Predicted effects of mutations in a nanobody against the bacteriophage lambda head decoration protein D

The target is the head decoration protein D of bacteriophage lambda.

Target sequence: MTTFTEVPRAGAFLLSEGNGSISREKITVVAGDVMPAGQVLGKITASGKLTAYNNAATDGSEAAVGILYGPLEASTDDRIAVAIVRVAEVEEAALTGFDEAARADLAAWLVICR

Starting nanobody, with residues numbered sequentially along the chain: QVQLQESGGGLVQAGGSLRLSCAASGNTSSINVMGWYRQAPGKERELVAGINSAGTTKYADSVKGRFTISRDNAKNTVYLQMNSLKPEDTAVYYCAVFGLDFDSDSDSSEYWGQGTQVTVSS

Folding the sequences together gives this model.
Amino acid sequence: MTTFTEVPRAGAFLLSEGNGSISREKITVVAGDVMPAGQVLGKITASGKLTAYNNAATDGSEAAVGILYGPLEASTDDRIAVAIVRVAEVEEAALTGFDEAARADLAAWLVICR
Amino acid sequence: QVQLQESGGGLVQAGGSLRLSCAASGNTSSINVMGWYRQAPGKERELVAGINSAGTTKYADSVKGRFTISRDNAKNTVYLQMNSLKPEDTAVYYCAVFGLDFDSDSDSSEYWGQGTQVTVSS
């Protein structure tokens, strides 16, 4: 059976956020494959750059630190993007790569997955 | 309602130090994340430092190693020790606190101080 899913639009996962832009940060995502809006992100400790969250990683990206706001195209260069990193409520069903460890990591800065 | 009282700003020479304080009062039981933001003229408000209920801290890259955030949970007070101040640190500094009450239809638990001016002269 083929499941048809519309590509998530920027911010579709976001239920609420802090006033103005306080929940959002401009971030650098490493060169790599496409990422959808709602991708859970981890931070590579050595470079400070973000990549897809992977709970099995050992480079720092095993800790969830934010959620990608809009989709990213694949690129051979690092990519500037926006992430939700604090004080927000998000719909967990709209997230990519989400697991219970990510829930705990995100909740530490009041990104609440519902 | 939570009220925030900021203090400690002022004029200081480059290389100097200041300590900001922000005391929260009122219905403080739900406060979890506290922090300091700053806004220079013509710029957006930016995070300077944050501290969560577990005591984990985060800092803007521009202040790491120079600024230290701490909190006194018994007094519901957050502090920002600013050392090695530079002219580019000149801004209005705002205290902010955030709560965990996301289960209701009420507005977010987000409170801001009035801001305190920090001016660093060269």

The structures and the effects on binding reported here were all computed with a structural model; they are plausible, but none has been tested by experiment.

The first round combined two neighboring mutations in CDR2 of the starting nanobody, G to W at position 50 and I to M at position 51. Our calculations indicated that the pair strongly disfavored complex formation with the target, and the parent was kept. In the parent, G50 and I51 each made only slight contact with target W109. With W50 and M51 in place, the model no longer settled on a reliable arrangement of the two proteins. The added bulk of W50 may have been hard to accommodate, but the two changes were not separated.

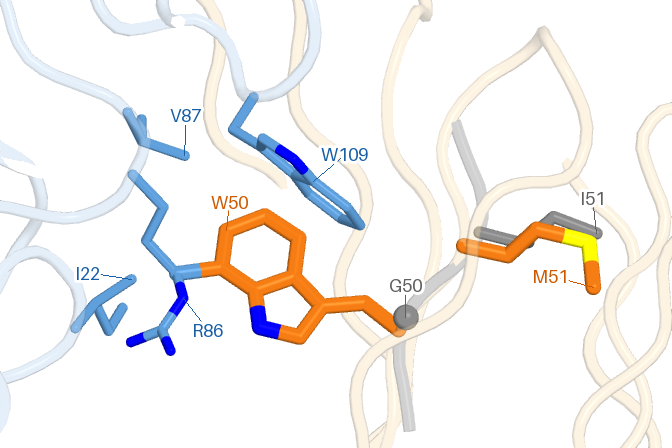
G50W and I51M in the binder, with the old side chains in gray, the new ones in orange, and target residues I22, R86, V87 and W109 in blue. Throughout, dashed lines are the polar contacts of just the one model drawn; the discussion ignores those that don't recur across predictions.

The next round paired G to H at position 50 in CDR2 with F to M at position 98 in CDR3. Predicted binding of the double mutant was far worse than that of the parent, which was retained. F98 had packed against target I22 and V87, while G50 only grazed target W109. Neither H50 nor M98 could be placed with confidence. Replacing an aromatic ring with a flexible thioether chain may have weakened the hydrophobic contact, although H50 could equally have been responsible.

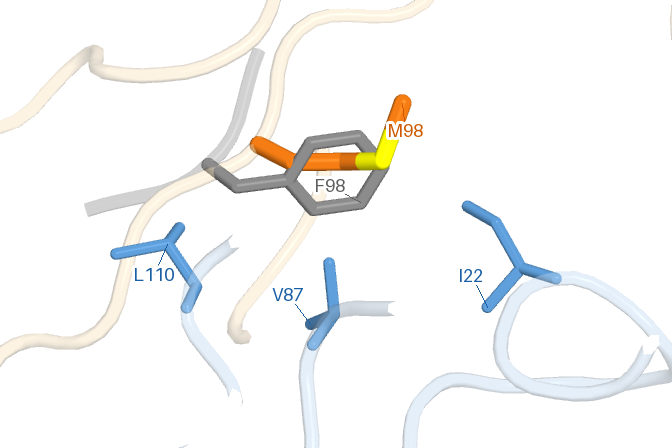
F98M in the binder, shown with target residues I22, V87 and L110.

A single mutation followed, N to R at position 52 in CDR2. The binder carrying it was predicted to bind the target much worse, so the parent did not change. The N52 side chain had hydrogen-bonded to the backbone of target A108 and packed against target W109. No dependable pose was found for R52. A likely reason is that the longer, charged arginine could not replace the compact polar side chain of asparagine at this site.

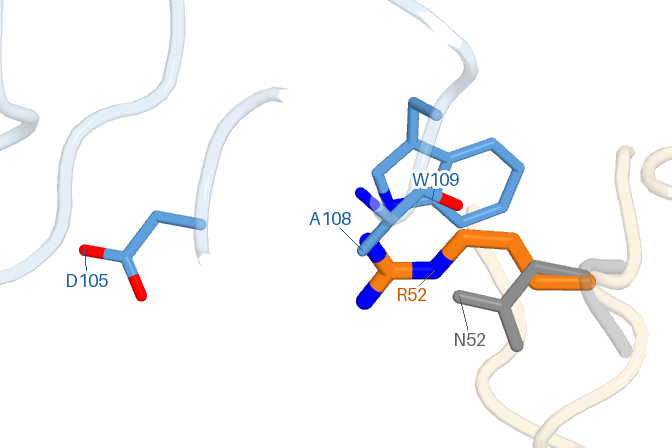
N52R in the binder, laid onto the pose of the earlier design, with target residues D105, A108 and W109.

Two CDR3 mutations were then tested together, G to Y at position 99 and D to W at position 103. Honestly, the double mutant looked like a wash in the predictions, and it was not carried forward. Y99 touched target L110 as lightly as G99 had, and W103, like D103, had no lasting contact with the target. Elsewhere, binder residues N32 and L100 lost their packing against target L110. The new aromatic rings probably brought little because neither found a substantial target surface.

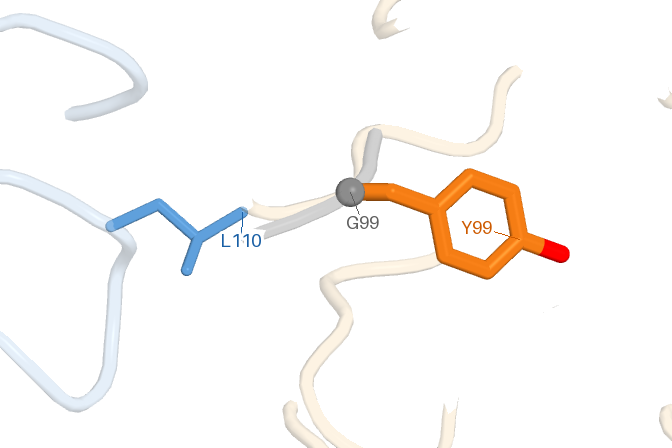
G99Y in the binder, shown with target residue L110.

Position 50 in CDR2 was next changed from G to E, with no other mutation. The calculated effect on binding was favorable, and this mutant became the new parent. Where G50 had made only marginal contact with target W109, E50 packed against W109 and formed a salt bridge with target R86. It also lay near target E25, a like charge, and binder L47 gave up its packing on R86. The attraction between E50 and the positively charged R86 probably outweighed these drawbacks.

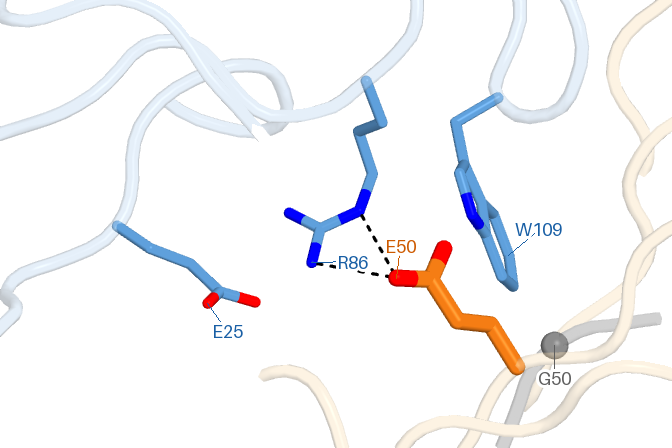
G50E in the binder, shown with target residues E25, R86 and W109.

On this E50 parent, L to I at position 100 was combined with D to F at position 103, both in CDR3. The pair was predicted to bind the target about equally well, and the parent stayed in place. I100 kept the faint contact with target L110 that L100 had made. F103 changed more visibly: D103 had no stable target contact, whereas the phenylalanine packed against target V87, A88, E89 and I112. The contacts do not show why this additional packing brought no predicted gain.

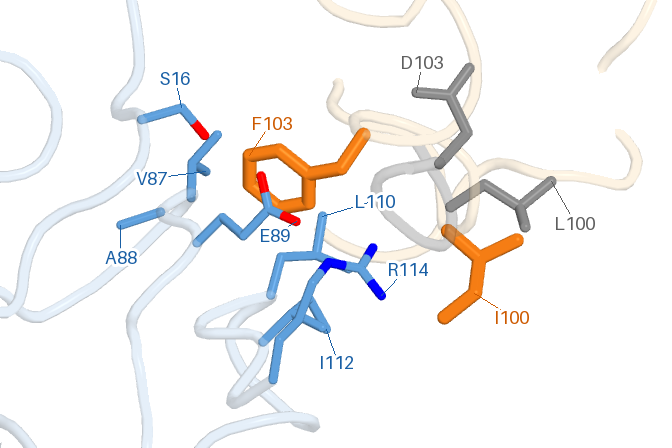
D103F and L100I in the binder, shown with target residues S16, V87, A88, E89, L110, I112 and R114.

The following round tested F to L at position 98 in CDR3 by itself. Our calculations indicated that it disfavored complex formation with the target, and the parent was retained. L98 packed against the same two target residues as F98, I22 and V87, and binder Y37 gained packing on I22. The listed contacts therefore do not account for the decline. Loss of the larger aromatic surface is one possible explanation.

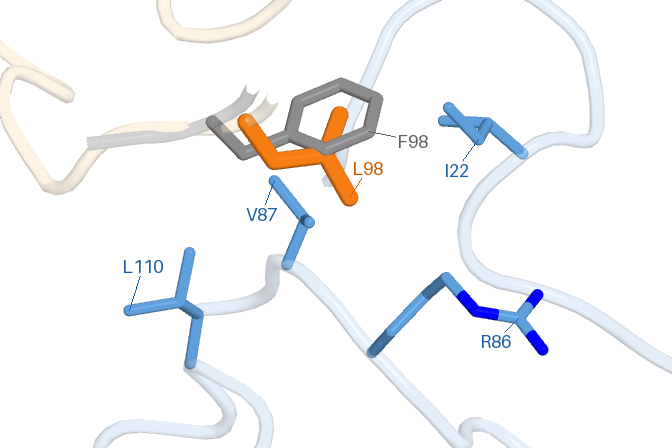
F98L in the binder, shown with target residues I22, R86, V87 and L110.

N to W at position 52 in CDR2 was then joined with F to L at position 102 in CDR3. Binding of the double mutant was predicted to be far worse than that of the parent, which remained unchanged. N52 had supplied the side-chain hydrogen bond to the backbone of target A108, along with packing on target W109; F102 had no steady contact with the target in this parent. The model found no trustworthy pose for the mutant. Tryptophan may have been too bulky to stand in for N52, but the effect of F102L was not isolated.

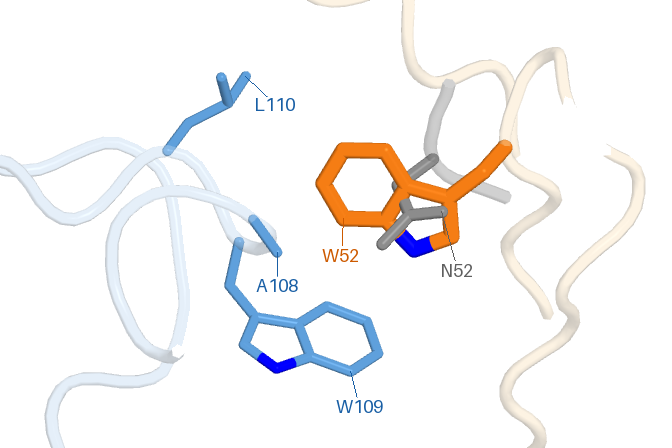
N52W in the binder, shown with target residues A108, W109 and L110.

Two further CDR3 positions were mutated together, D to S at position 103 and S to D at position 106. The calculated effect was null, and neither mutation was kept. S103 had no more lasting contact with the target than D103. The backbone of S106 had hydrogen-bonded to target S16, and this bond was absent with D106, while binder Y37 gained packing on target I22. The lost hydrogen bond may have contributed little to predicted binding, or the new packing may have offset it.

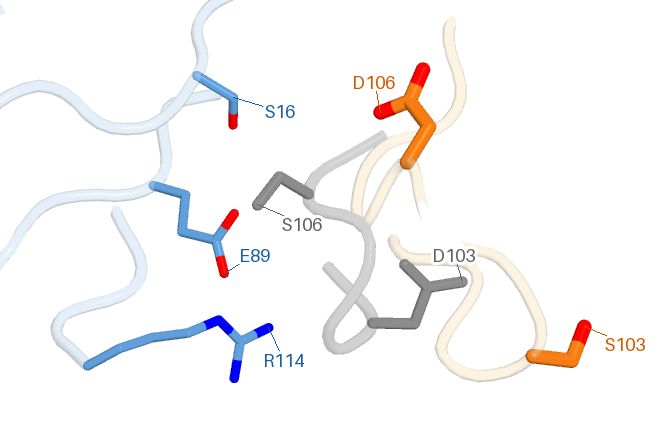
S106D and D103S in the binder, shown with target residues S16, E89 and R114.

D to Y at position 103 was examined as a single mutation in CDR3. Honestly, this mutant also looked like a wash in the calculations, and the parent was left as it was. Neither D103 nor Y103 made a steady contact with the target. An aromatic side chain that does not reach the target would be expected to add little, which is consistent with the neutral result.

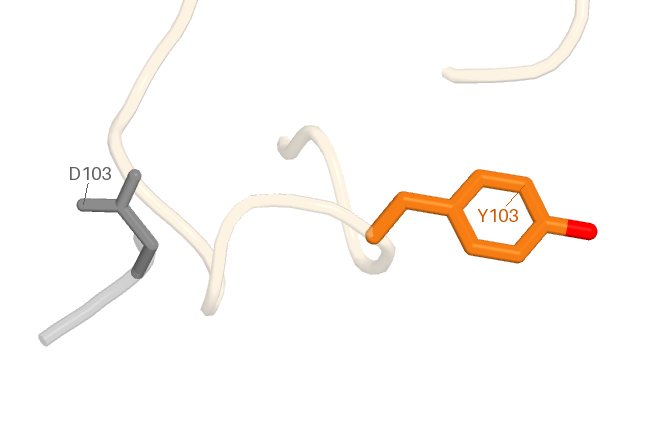
D103Y in the binder, with the old binder laid onto the new pose and no target residue close enough to be drawn.

The next mutation was N to H at position 32 in CDR1. The model predicted that the binder would bind the target about equally well, and N32 was retained. Both side chains packed against target L110. Histidine is also a polar residue of moderate size, so it probably served much the same role as asparagine here.

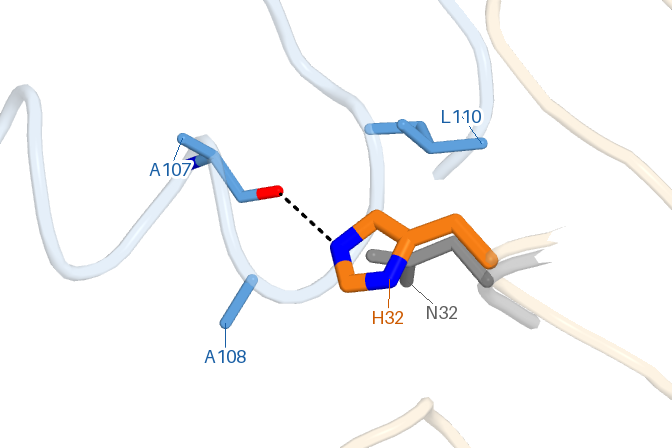
N32H in the binder, shown with target residues A107, A108 and L110.

Also in CDR1, V to W was introduced at position 33. Our calculations indicated that this single mutation strongly disfavored complex formation with the target, and it was discarded. V33 had packed against target W109 and L110. W33 kept the contact with W109 and gained one with target R86, but lost L110; binder Y37 also picked up packing on target I22. These gains did not rescue the prediction, perhaps because the much larger tryptophan disturbed a site suited to a small hydrophobic residue.

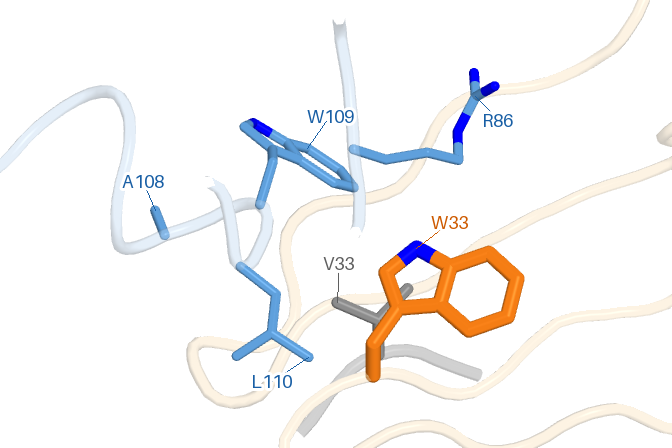
V33W in the binder, shown with target residues R86, A108, W109 and L110.

K to R at position 58 in CDR2 was combined with G to L at position 99 in CDR3. Predicted binding was better than that of the parent, and the double mutant became the new parent. K58 had packed against target W109 despite lying close to R86, another positive charge. R58 kept both features and added side-chain hydrogen bonds to the backbones of target V65 and V85. L99 touched target L110 only lightly, as G99 had. The new hydrogen bonds offer a likely reason for the gain, though the two mutations were not tested apart.

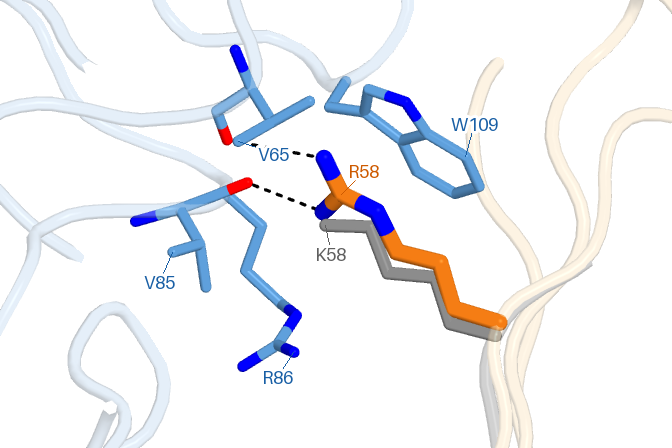
K58R in the binder, shown with target residues V65, V85, R86 and W109.

On this parent, two CDR3 mutations were introduced together, F to L at position 98 and D to Y at position 103. The calculated effect on binding was favorable, and both were carried forward. F98 had packed on target V87; L98 packed on I22, R86 and V87. Y103 packed on target E89 and I112, where D103 had no stable contact. Binder F102 gained A88 and L110, although R58 lost its hydrogen bond to V65 and L100 its packing on L110. The broader hydrophobic contact across CDR3 may explain the improvement, which cannot be assigned to either mutation alone.

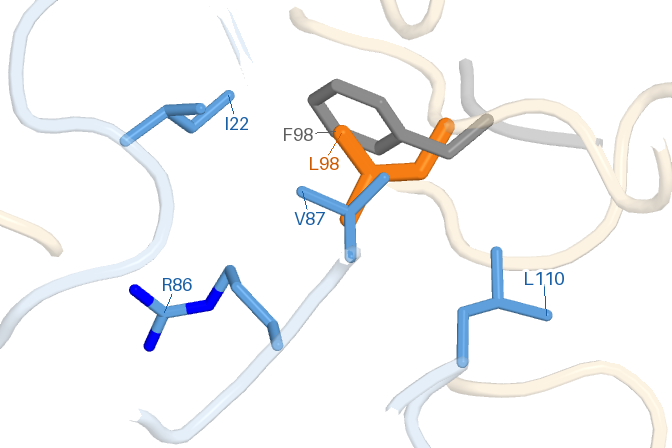
F98L in the binder, shown with target residues I22, R86, V87 and L110.

R to D at position 58 in CDR2 was then paired with F to V at position 102 in CDR3. The binder was predicted to bind the target much worse with both changes, and the parent was kept. R58 had hydrogen-bonded to the backbone of target V85 and packed on W109; D58 instead formed a salt bridge with target K43. F102 had packed on target V87, A88, E89, L110 and I112, of which V102 retained only V87. The smaller valine probably covered less hydrophobic surface, but the loss may also reflect the change at position 58.

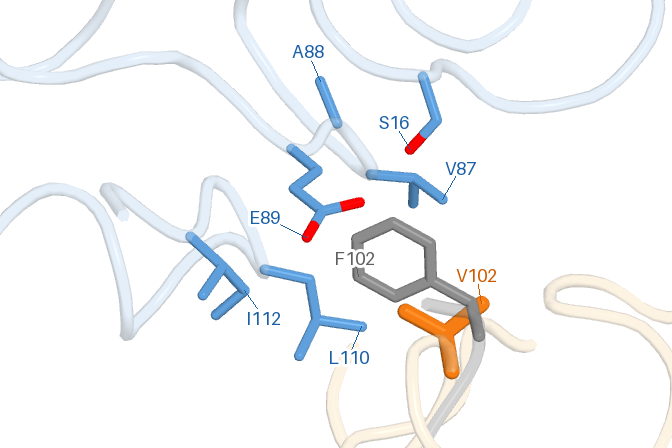
F102V in the binder, shown with target residues S16, V87, A88, E89, L110 and I112.

L to M at position 99 in CDR3 was tested alone. The mutant was predicted to bind on par with the parent, which was not replaced. Leucine and methionine both made only passing contact with target L110. Exchanging one hydrophobic side chain for another at so lightly used a position would be expected to matter little.

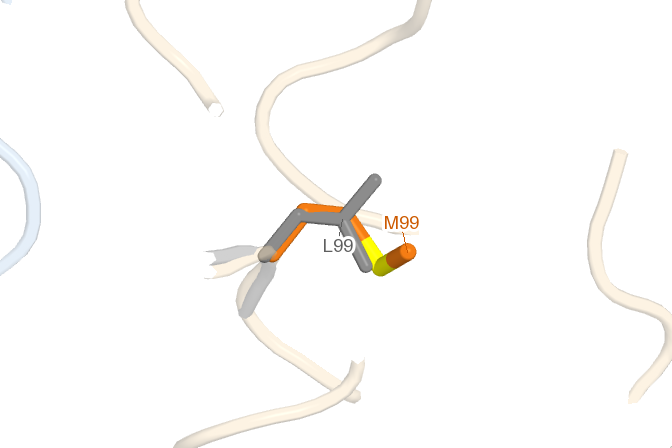
L99M in the binder, with no target residue close enough to be drawn.

L to A at position 100 was combined with Y to K at position 103, both in CDR3. Our calculations indicated that the pair was neutral toward complex formation with the target, and the parent was retained. A100 brushed target L110 much as L100 had. K103 kept only a weak contact with target E89, whereas Y103 had packed on both E89 and I112, and binder F102 lost its packing on L110. The contacts do not explain why these losses carried no predicted cost.

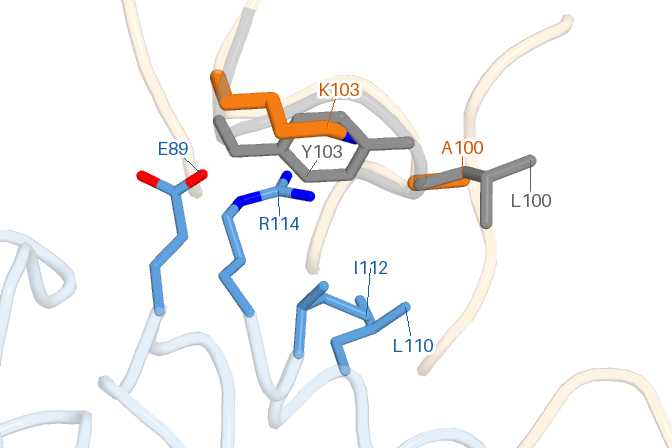
Y103K and L100A in the binder, shown with target residues E89, L110, I112 and R114.

The best design overall was therefore the parent carrying G50E, K58R, F98L, G99L and D103Y, which was predicted to bind far better than the starting nanobody.

Final nanobody sequence: QVQLQESGGGLVQAGGSLRLSCAASGNTSSINVMGWYRQAPGKERELVAEINSAGTTRYADSVKGRFTISRDNAKNTVYLQMNSLKPEDTAVYYCAVLLLDFYSDSDSSEYWGQGTQVTVSS

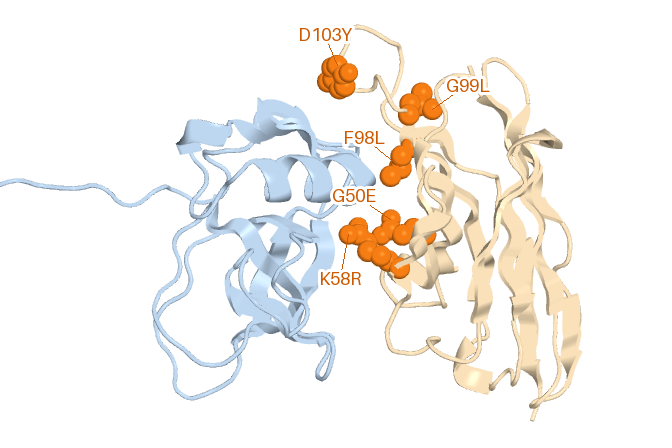
The whole final complex, with the target in pale blue, the binder in pale orange, and the side chains that differ from the start as orange spheres.

Taken together, the predictions favor a binder that presents a compact, mixed-chemistry surface to target R86, A108 and W109, and a hydrophobic CDR3 to target I22, V87, A88, L110 and I112. At position 50, an acid is favored because it can pair with target R86; W and H appeared there only in unsuccessful combinations. Position 52 calls for a small polar side chain such as N, which reaches the backbone of A108 and packs on W109. Arginine at this position was strongly unfavorable by itself, and tryptophan failed alongside F102L. Position 33 suits a small hydrophobic residue such as V and should not be given tryptophan. Arginine is a reasonable choice at position 58, where it can hydrogen-bond to the target backbone and pack on W109, although its benefit was never separated from that of G99L. Aspartate there is best avoided, with the caution that it was tested only with F102V.

In CDR3, position 98 needs a hydrophobic side chain, but the choice depends on its surroundings: leucine was worse than phenylalanine alone in one parent, yet part of a favorable pair in a later one. Phenylalanine is the safer choice at position 102, since L and V both appeared in strongly unfavorable pairs. Position 103 is tolerant, and even aromatic residues there gave no dependable gain. Positions 32, 99 and 100 also accepted the conservative changes tried, so they offer less leverage than positions 33, 50 and 52. More contacts did not always mean better predicted binding, and any of these preferences could change once binding is measured.